# Lab notebook: a nanobody against a bacterial thioredoxin

The target was thioredoxin from *Silanimonas* sp., a member of a family of small redox proteins. The binder was a nanobody, a single antibody domain that meets its target through three loops, CDR1 to CDR3. Residues are numbered sequentially along each chain as shown.

Target, thioredoxin: MGAIRHLDDRDLPAALAESRGPVLVDFHATWCGPCRSLAPSLDALASETGEQLAVIKVDIDQAPAAANAFGVRSVPTLVLLDGGSVRDVRVGLQSLAQLRSWVGCVLPPSAMARA

Binder, starting nanobody: DVQLVESGGGVVQPGGSLRLSCVASGYTSSLLQMGWYRQAPGKEREKVAHILGGRGTNYADSAKGRFTISRDESKNTVYLQMNSLRPEDTAAYYCRAITLTGFVEYWGQGTLVTVSS

Co-folded model of the target and the binder:
Amino acid sequence: MGAIRHLDDRDLPAALAESRGPVLVDFHATWCGPCRSLAPSLDALASETGEQLAVIKVDIDQAPAAANAFGVRSVPTLVLLDGGSVRDVRVGLQSLAQLRSWVGCVLPPSAMARA
Amino acid sequence: DVQLVESGGGVVQPGGSLRLSCVASGYTSSLLQMGWYRQAPGKEREKVAHILGGRGTNYADSAKGRFTISRDESKNTVYLQMNSLRPEDTAAYYCRAITLTGFVEYWGQGTLVTVSS
């Protein structure tokens, strides 16, 4: 089961360095309404992708170094990484269908075989 | 330590173009972000553009539509294509890089761009 990890400046760099496959990072904030609307879609995505996609949430107020390093200017900002490299960035609310399509372009076909 | 070496600066007429390059070396981990900043005489250093990985671009309002940032990750080189240059683009242009491991920030020594007739 793909659990969403909540990380900050203390542990995000190590988690990214250790990652073997695709990673989706959601930069969010507690004051961000669209971030709250996004959360159910991220939960669903994490559940259906399982261990094929690591989903990490980062509160920009608790992770200023990460926000600066990723150039985050607004929330939500979603960053898709694979192999230690950023593959794409999306800003703003995304539907579950948009998330599925986006991740499907990055993940190898075998990673999405569950569907 | 990461070392950043800029090149491509020079003197051009208004409306002209320049392409800046920045080559990164001395790194032991992936570079998460590379970008360009500039500082005009008597002004604060300001962001021009950054690129996250090879595709996540972001531009300052003053650069949108005229400048293009790109990166060759295999060579750890970042470029800034500057078109339709104006006298107010005159500045020292600095390359910045941030490592994936530890989010460590590095700066180049700068390359001078002068736009004048």

No experimental measurements were used; the structures and the binding effects are all computational predictions. Whether any of these designs really binds is unknown.

## The site before any substitution

In the starting model, binder F103 (CDR3) lay against a hydrophobic patch of target residues L12, P13, A65, A66, A69 and F70. Nearby in CDR3, L100 met target L16 and G84, and I98 met A69.

From CDR1, L32 touched target A69 and F70, while the Q33 side chain hydrogen-bonded to the backbone of A69. From CDR2, L52 reached target F70, V79 and V86, H50 sat on G71, and R55 lay along R87. Framework residue K47 was close to target R73, two positive charges side by side.

Each mutant below was compared with the parent, the best design at that point.

## I98H and F103L

This mutant changed two CDR3 residues. Carrying I98H and F103L, the complex was predicted to be less stable than the parent, which was kept. H98 still touched target A69, but L103 no longer reached L12 or A65, and L100 lost L16. Q33 gained a hydrogen bond to the N68 backbone, and L52 gained V89. Leucine's smaller, non-aromatic side chain may have covered the patch less fully, though the two substitutions were not separated.

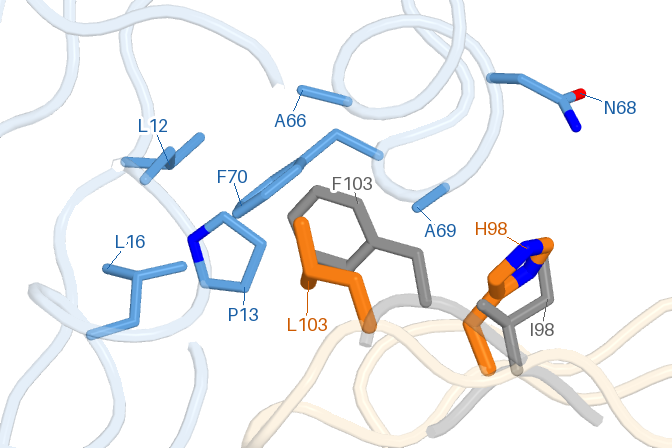
I98H and F103L, with the old side chains gray, the new ones orange and target residues including L12, P13, A66, A69 and F70 blue. Here and below, any dashes link polar atoms that lie close in one sampled model; a bond that most other predictions lack is treated as absent in the text.

## S30N, L52Y and F103M

One substitution fell in each CDR. Together, S30N, L52Y and F103M within the binding region were predicted to disfavor binding strongly, and the parent stayed. In the parent, S30 only grazed target G84, L52 lay on F70, V79 and V86, and F103 covered its patch. The mutant was not placed reliably, so its contacts cannot be read. Tyrosine is bulkier and more polar than leucine, which may have suited the valines poorly, but the blame cannot be assigned.

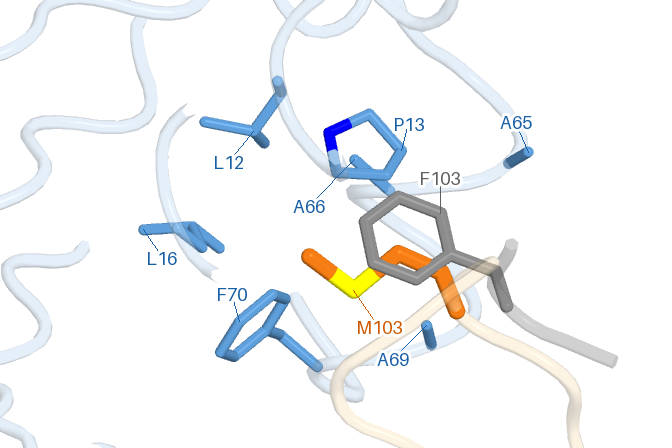
F103M beside target residues L12, P13, L16, A65, A66, A69 and F70.

## L32I and G56S

This mutant paired a CDR1 substitution with one in CDR2. There was reason to expect that L32I and G56S made binding to the target stronger, and the mutant became the new parent. I32 kept L32's contacts with target A69 and F70. S56 settled on V89, which G56 had only brushed, and Q33 added a hydrogen bond to the N68 backbone; L52 let go of V79. The side chain gained at position 56 may have helped, but the pair was tested only together.

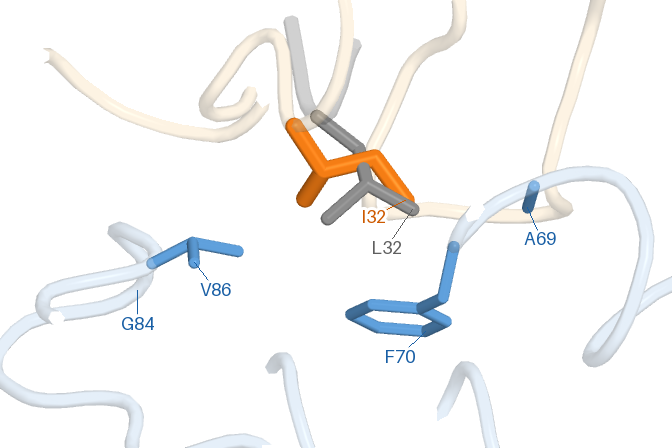
L32I beside target residues A69, F70, G84 and V86.

## S56I and F103H

Here the new S56 was replaced, along with F103. Carrying S56I and F103H, the complex was predicted to be far less stable than the parent, which was retained. S56 had been resting on target V89 and F103 on its hydrophobic patch; no dependable arrangement emerged for their replacements. Histidine is more polar than phenylalanine, a plausible handicap on that patch, although S56I may have contributed.

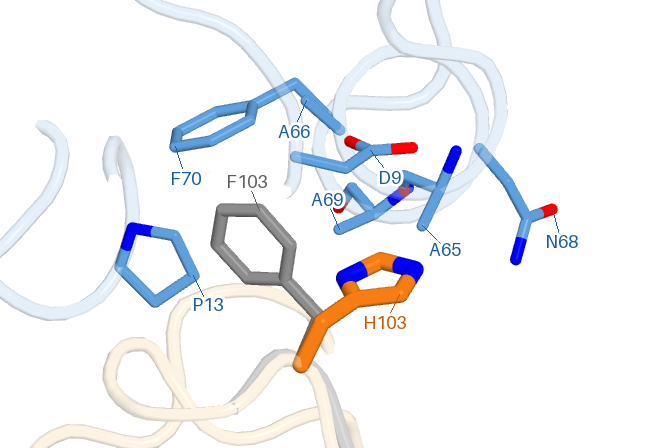
F103H laid onto the parent's pose, near target residues D9, P13, A65, A66, N68, A69 and F70.

## L52I

This was a single CDR2 substitution. L52I within the binding region was predicted to favor binding to the target, and it was carried forward. I52 held L52's contacts with target F70 and V86 and added V89. Elsewhere, I32 gained V86 and N58 came to rest on R73. Isoleucine is as hydrophobic as leucine but differently branched, which may have let it meet both valines.

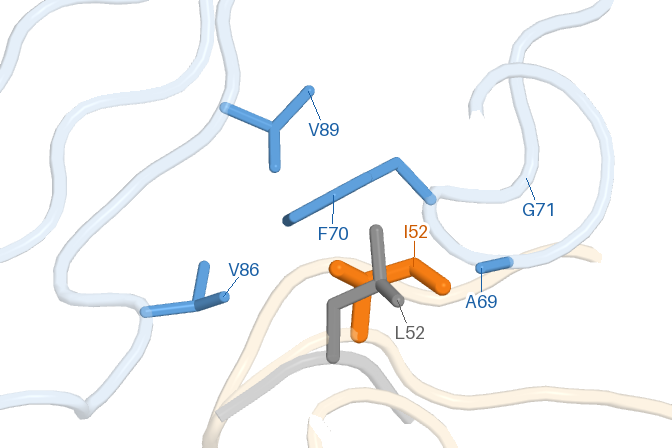
L52I beside target residues A69, F70, G71, V86 and V89.

## G53L, L100P and F103Y

One CDR2 and two CDR3 residues changed. There was reason to expect that G53L, L100P and F103Y made binding much weaker, so the parent was unchanged. G53 had made only slight contact with target V86, whereas L100 rested on L16 and G84 and F103 on its patch. The modelled interface was too uncertain to show what replaced them. Proline may have disturbed the loop through its rigid backbone, but three changes at once leave the cause open.

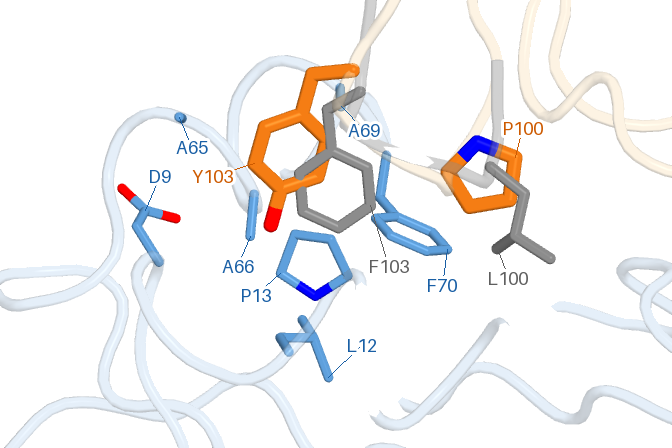
L100P and F103Y near target residues D9, L12, P13, A65, A66, A69 and F70.

## N58Y, T101D and E105D

This mutant changed one CDR2 residue and two in CDR3. Carrying N58Y, T101D and E105D, the complex was predicted to be more stable than the parent, and it took over as parent. N58 had lain on target R73; Y58 did so too and added a hydrogen bond to it. D101 lost T101's faint contact with A17, while D105 gained a faint one with N68. Tyrosine offers both a ring and a hydroxyl to the arginine, a likely benefit, though the two aspartates were not tested apart from it.

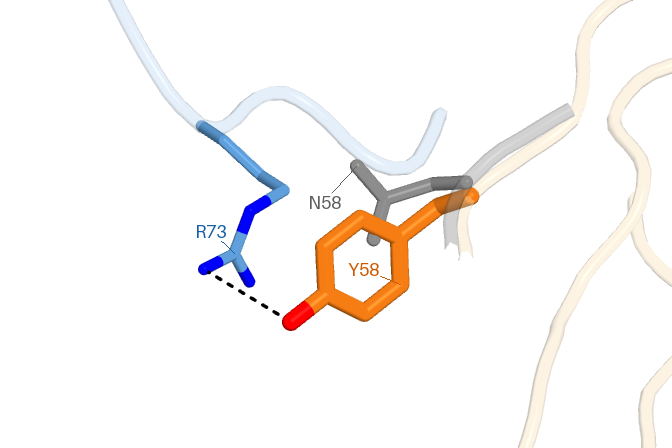
N58Y beside target residue R73.

## S30A, I98L and G102S

One CDR1 and two CDR3 residues were replaced. Together, S30A, I98L and G102S within the binding region were predicted to disfavor binding strongly, and the parent was kept. In the parent, the S30 side chain hydrogen-bonded to the backbone of target G84; A30 merely skimmed G84 and S85. L98 still touched A69, and S102 stayed at the edge of P13. The hydrogen bond from Y58 to R73 also vanished. Alanine has no hydroxyl to replace serine's, which may be part of the loss.

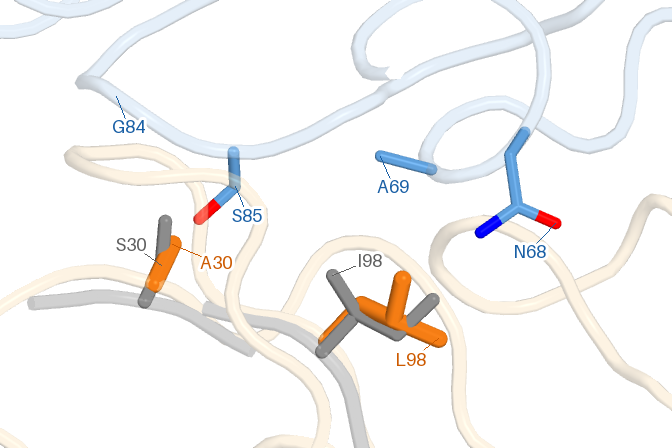
S30A and I98L beside target residues N68, A69, G84 and S85.

## L100H

This mutant tested L100 alone. There was reason to expect that L100H made binding to the target much weaker, and the parent remained. L100 had been lying on target L16 and G84, and the model could not settle how H100 would meet them. A more polar ring in place of an aliphatic side chain probably suited L16 poorly.

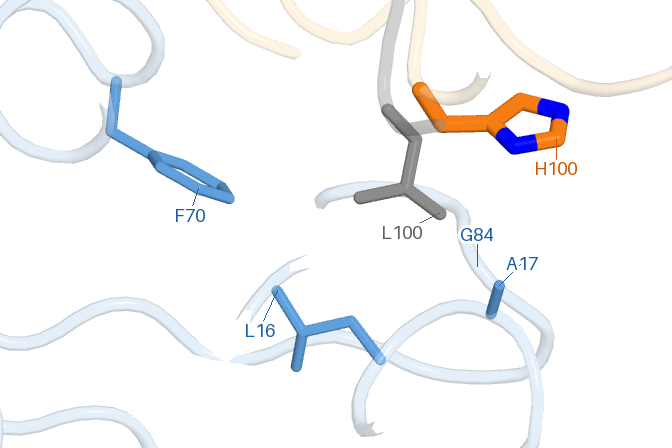
L100H laid onto the parent's pose, near target residues L16, A17, F70 and G84.

## Y58F, L100D and F103Y

Three contact residues changed, one in CDR2 and two in CDR3. Carrying Y58F, L100D and F103Y, the complex was predicted to be far less stable than the parent, which stayed in place. The parent had Y58 bonded to target R73, L100 on L16 and G84, and F103 on its patch; none of these could be traced with confidence afterward. L100D put a negative charge where a hydrophobic side chain had been, a likely penalty, but its share is unknown.

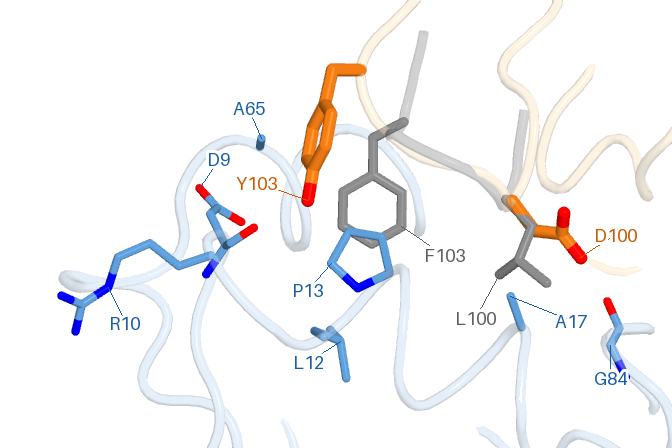
L100D and F103Y laid onto the parent's pose, near target residues D9, R10, L12, P13, A17, A65 and G84.

## L100F

Position 100 was again changed alone, this time to a larger hydrophobic residue. L100F within the binding region was predicted to disfavor binding strongly, and the parent was not replaced. L100's contacts with target L16 and G84 had no trustworthy counterpart in the mutant. Phenylalanine keeps the hydrophobic character, so its greater bulk is the likelier problem.

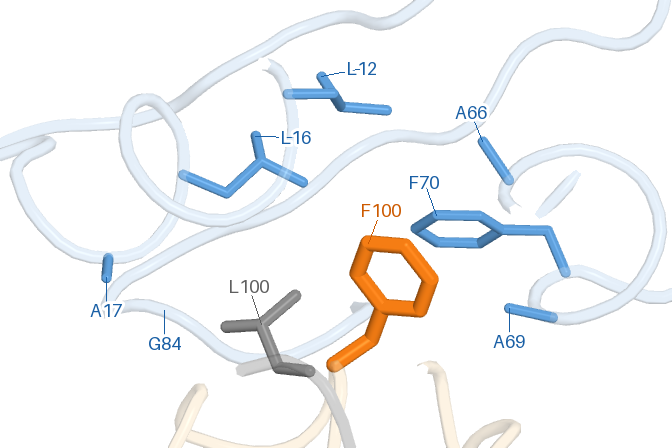
L100F near target residues L12, L16, A17, A66, A69, F70 and G84.

## R55K, S56R and F103V

Two neighboring CDR2 residues changed together with F103. There was reason to expect that R55K, S56R and F103V made binding much weaker, and the parent was kept. R55 had touched target R87 and D88 only lightly, S56 lay on V89, and F103 covered its patch. The mutant's own contacts were unresolved. Valine is much smaller than phenylalanine and may have left the patch partly uncovered, but the effects were not separated.

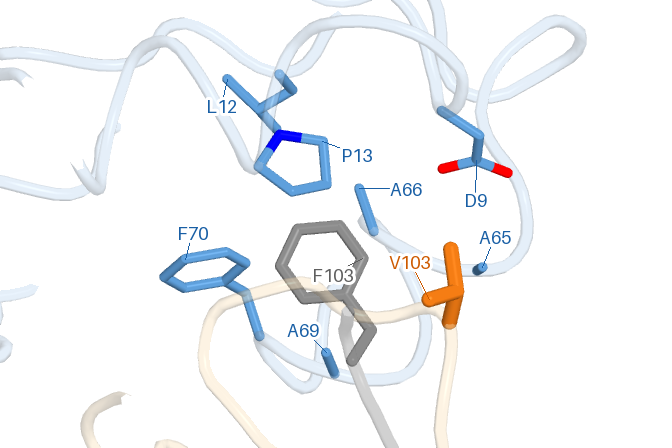
F103V near target residues D9, L12, P13, A65, A66, A69 and F70.

## S56V

This mutant isolated position 56. Carrying S56V, the complex was predicted to be far less stable than the parent, which held its place. V56 still rested on target V89, just as S56 had. Around it, I52 lost V89, the Y58 hydrogen bond to R73 disappeared, and K47 moved out of R73's vicinity. These shifts may have contributed, but the contacts do not fully explain so large a drop.

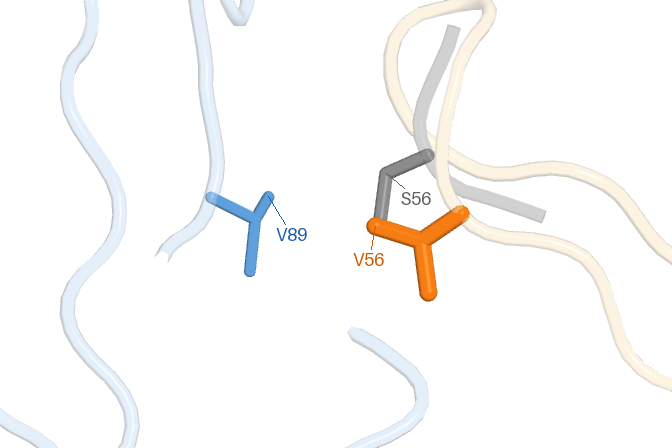
S56V beside target residue V89.

## Q33F, S56L and F103E

One residue in each CDR was replaced. Together, Q33F, S56L and F103E within the binding region were predicted to disfavor binding strongly, and the parent was unchanged. The Q33 side chain had hydrogen-bonded to the backbones of target N68 and A69, S56 had met V89, and F103 had covered the patch. No clear binding mode replaced these contacts. A charged glutamate probably fitted a hydrophobic patch badly, though the other two substitutions could also have mattered.

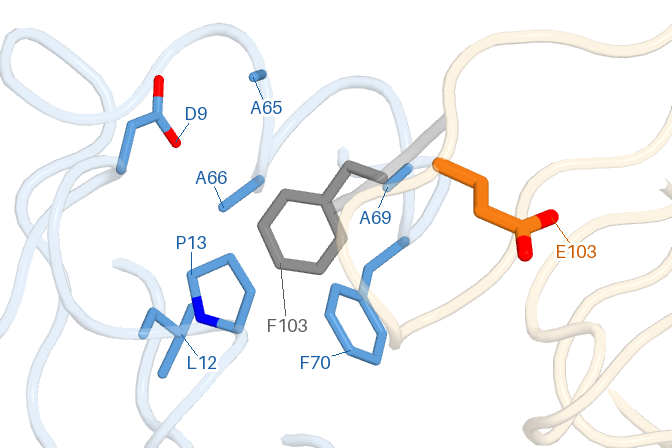
F103E laid onto the parent's pose, near target residues D9, L12, P13, A65, A66, A69 and F70.

## R96K

This single CDR3 substitution kept the positive charge. There was reason to expect that R96K made binding neither stronger nor weaker, and the parent was retained. R96 had only skimmed target N68, and K96 made no lasting contact. The Y58 hydrogen bond to R73 was also lost, and K47 was no longer close to R73. So little contact at the start may explain the small effect.

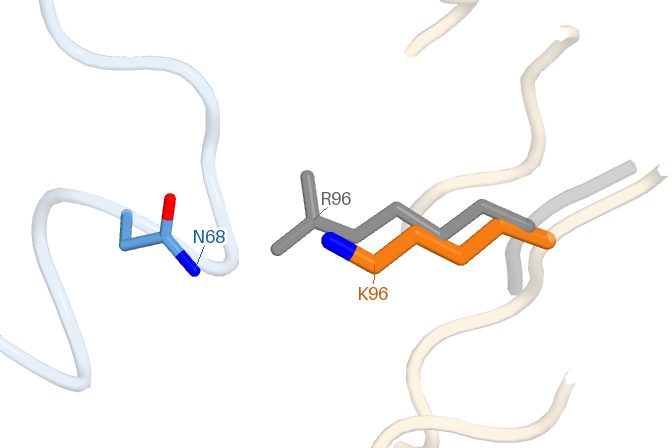
R96K beside target residue N68.

## Q33W

Q33 was changed alone. Carrying Q33W, the complex was predicted to be far less stable than the parent, which again stayed. Q33 had held the backbones of target N68 and A69 through its side chain; W33 could not be positioned reliably. Tryptophan is much larger and lacks glutamine's amide, so both lost hydrogen bonding and added bulk are plausible causes.

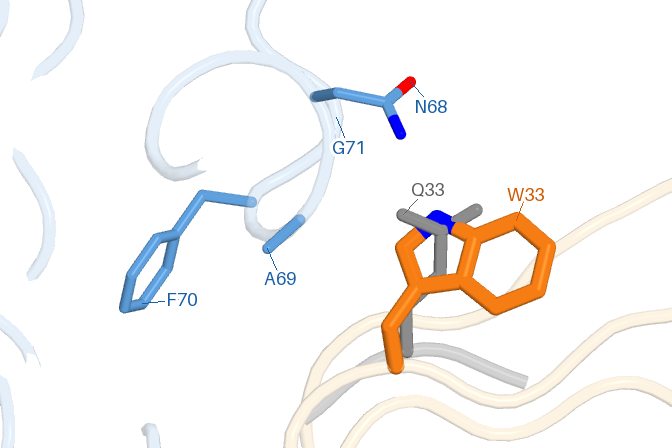
Q33W near target residues N68, A69, F70 and G71.

## The final design

The best design was the mutant that introduced N58Y, T101D and E105D. It also carried L32I, G56S and L52I, and was predicted to bind far more strongly than the starting nanobody.

Final nanobody: DVQLVESGGGVVQPGGSLRLSCVASGYTSSLIQMGWYRQAPGKEREKVAHIIGGRSTYYADSAKGRFTISRDESKNTVYLQMNSLRPEDTAAYYCRAITLDGFVDYWGQGTLVTVSS

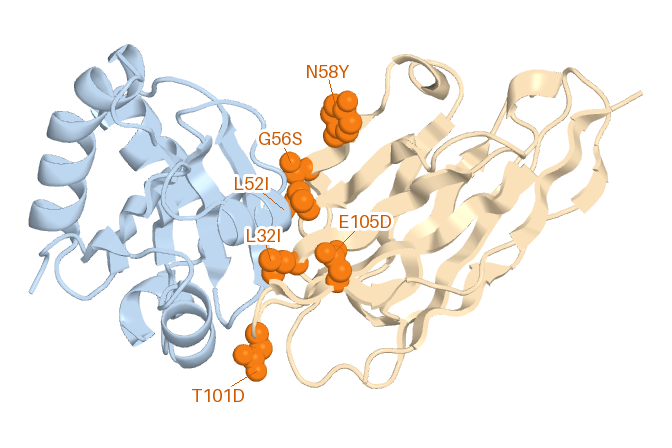
The whole final complex, with the target pale blue, the binder pale orange and the side chains that differ from the start shown as orange spheres.

## What this target wants from a binder

The predictions favor a hydrophobic core. F103 belongs on target L12, P13, A65, A66, A69 and F70: no mutant that replaced it improved, though every one carried other changes too. The evidence at L100 is firmer, because histidine and phenylalanine each failed alone in prediction. Leucine's size and hydrophobicity appear to suit target L16 and G84.

Around that core, the predictions favor isoleucine at position 52, against target F70, V86 and V89. Isoleucine at 32 and serine at 56 arrived together, so their separate merits are unknown. Serine at 56 is still worth keeping, since valine alone was predicted to be much worse there.

Polar contacts matter at the edges. Q33 should keep its side-chain hydrogen bonds to the backbones of N68 and A69; tryptophan is best avoided. S30 probably helps through the backbone of G84, but its loss was never tested alone. Y58 suits R73 with its ring and hydroxyl, yet R96K lost that hydrogen bond at no predicted cost, so the bond itself may not be decisive. Position 96 appears tolerant of lysine.

Overall, the predictions advise against added bulk at 33 or 100, and against polar or charged replacements on the hydrophobic patch, with the caution that those at 103 were never isolated.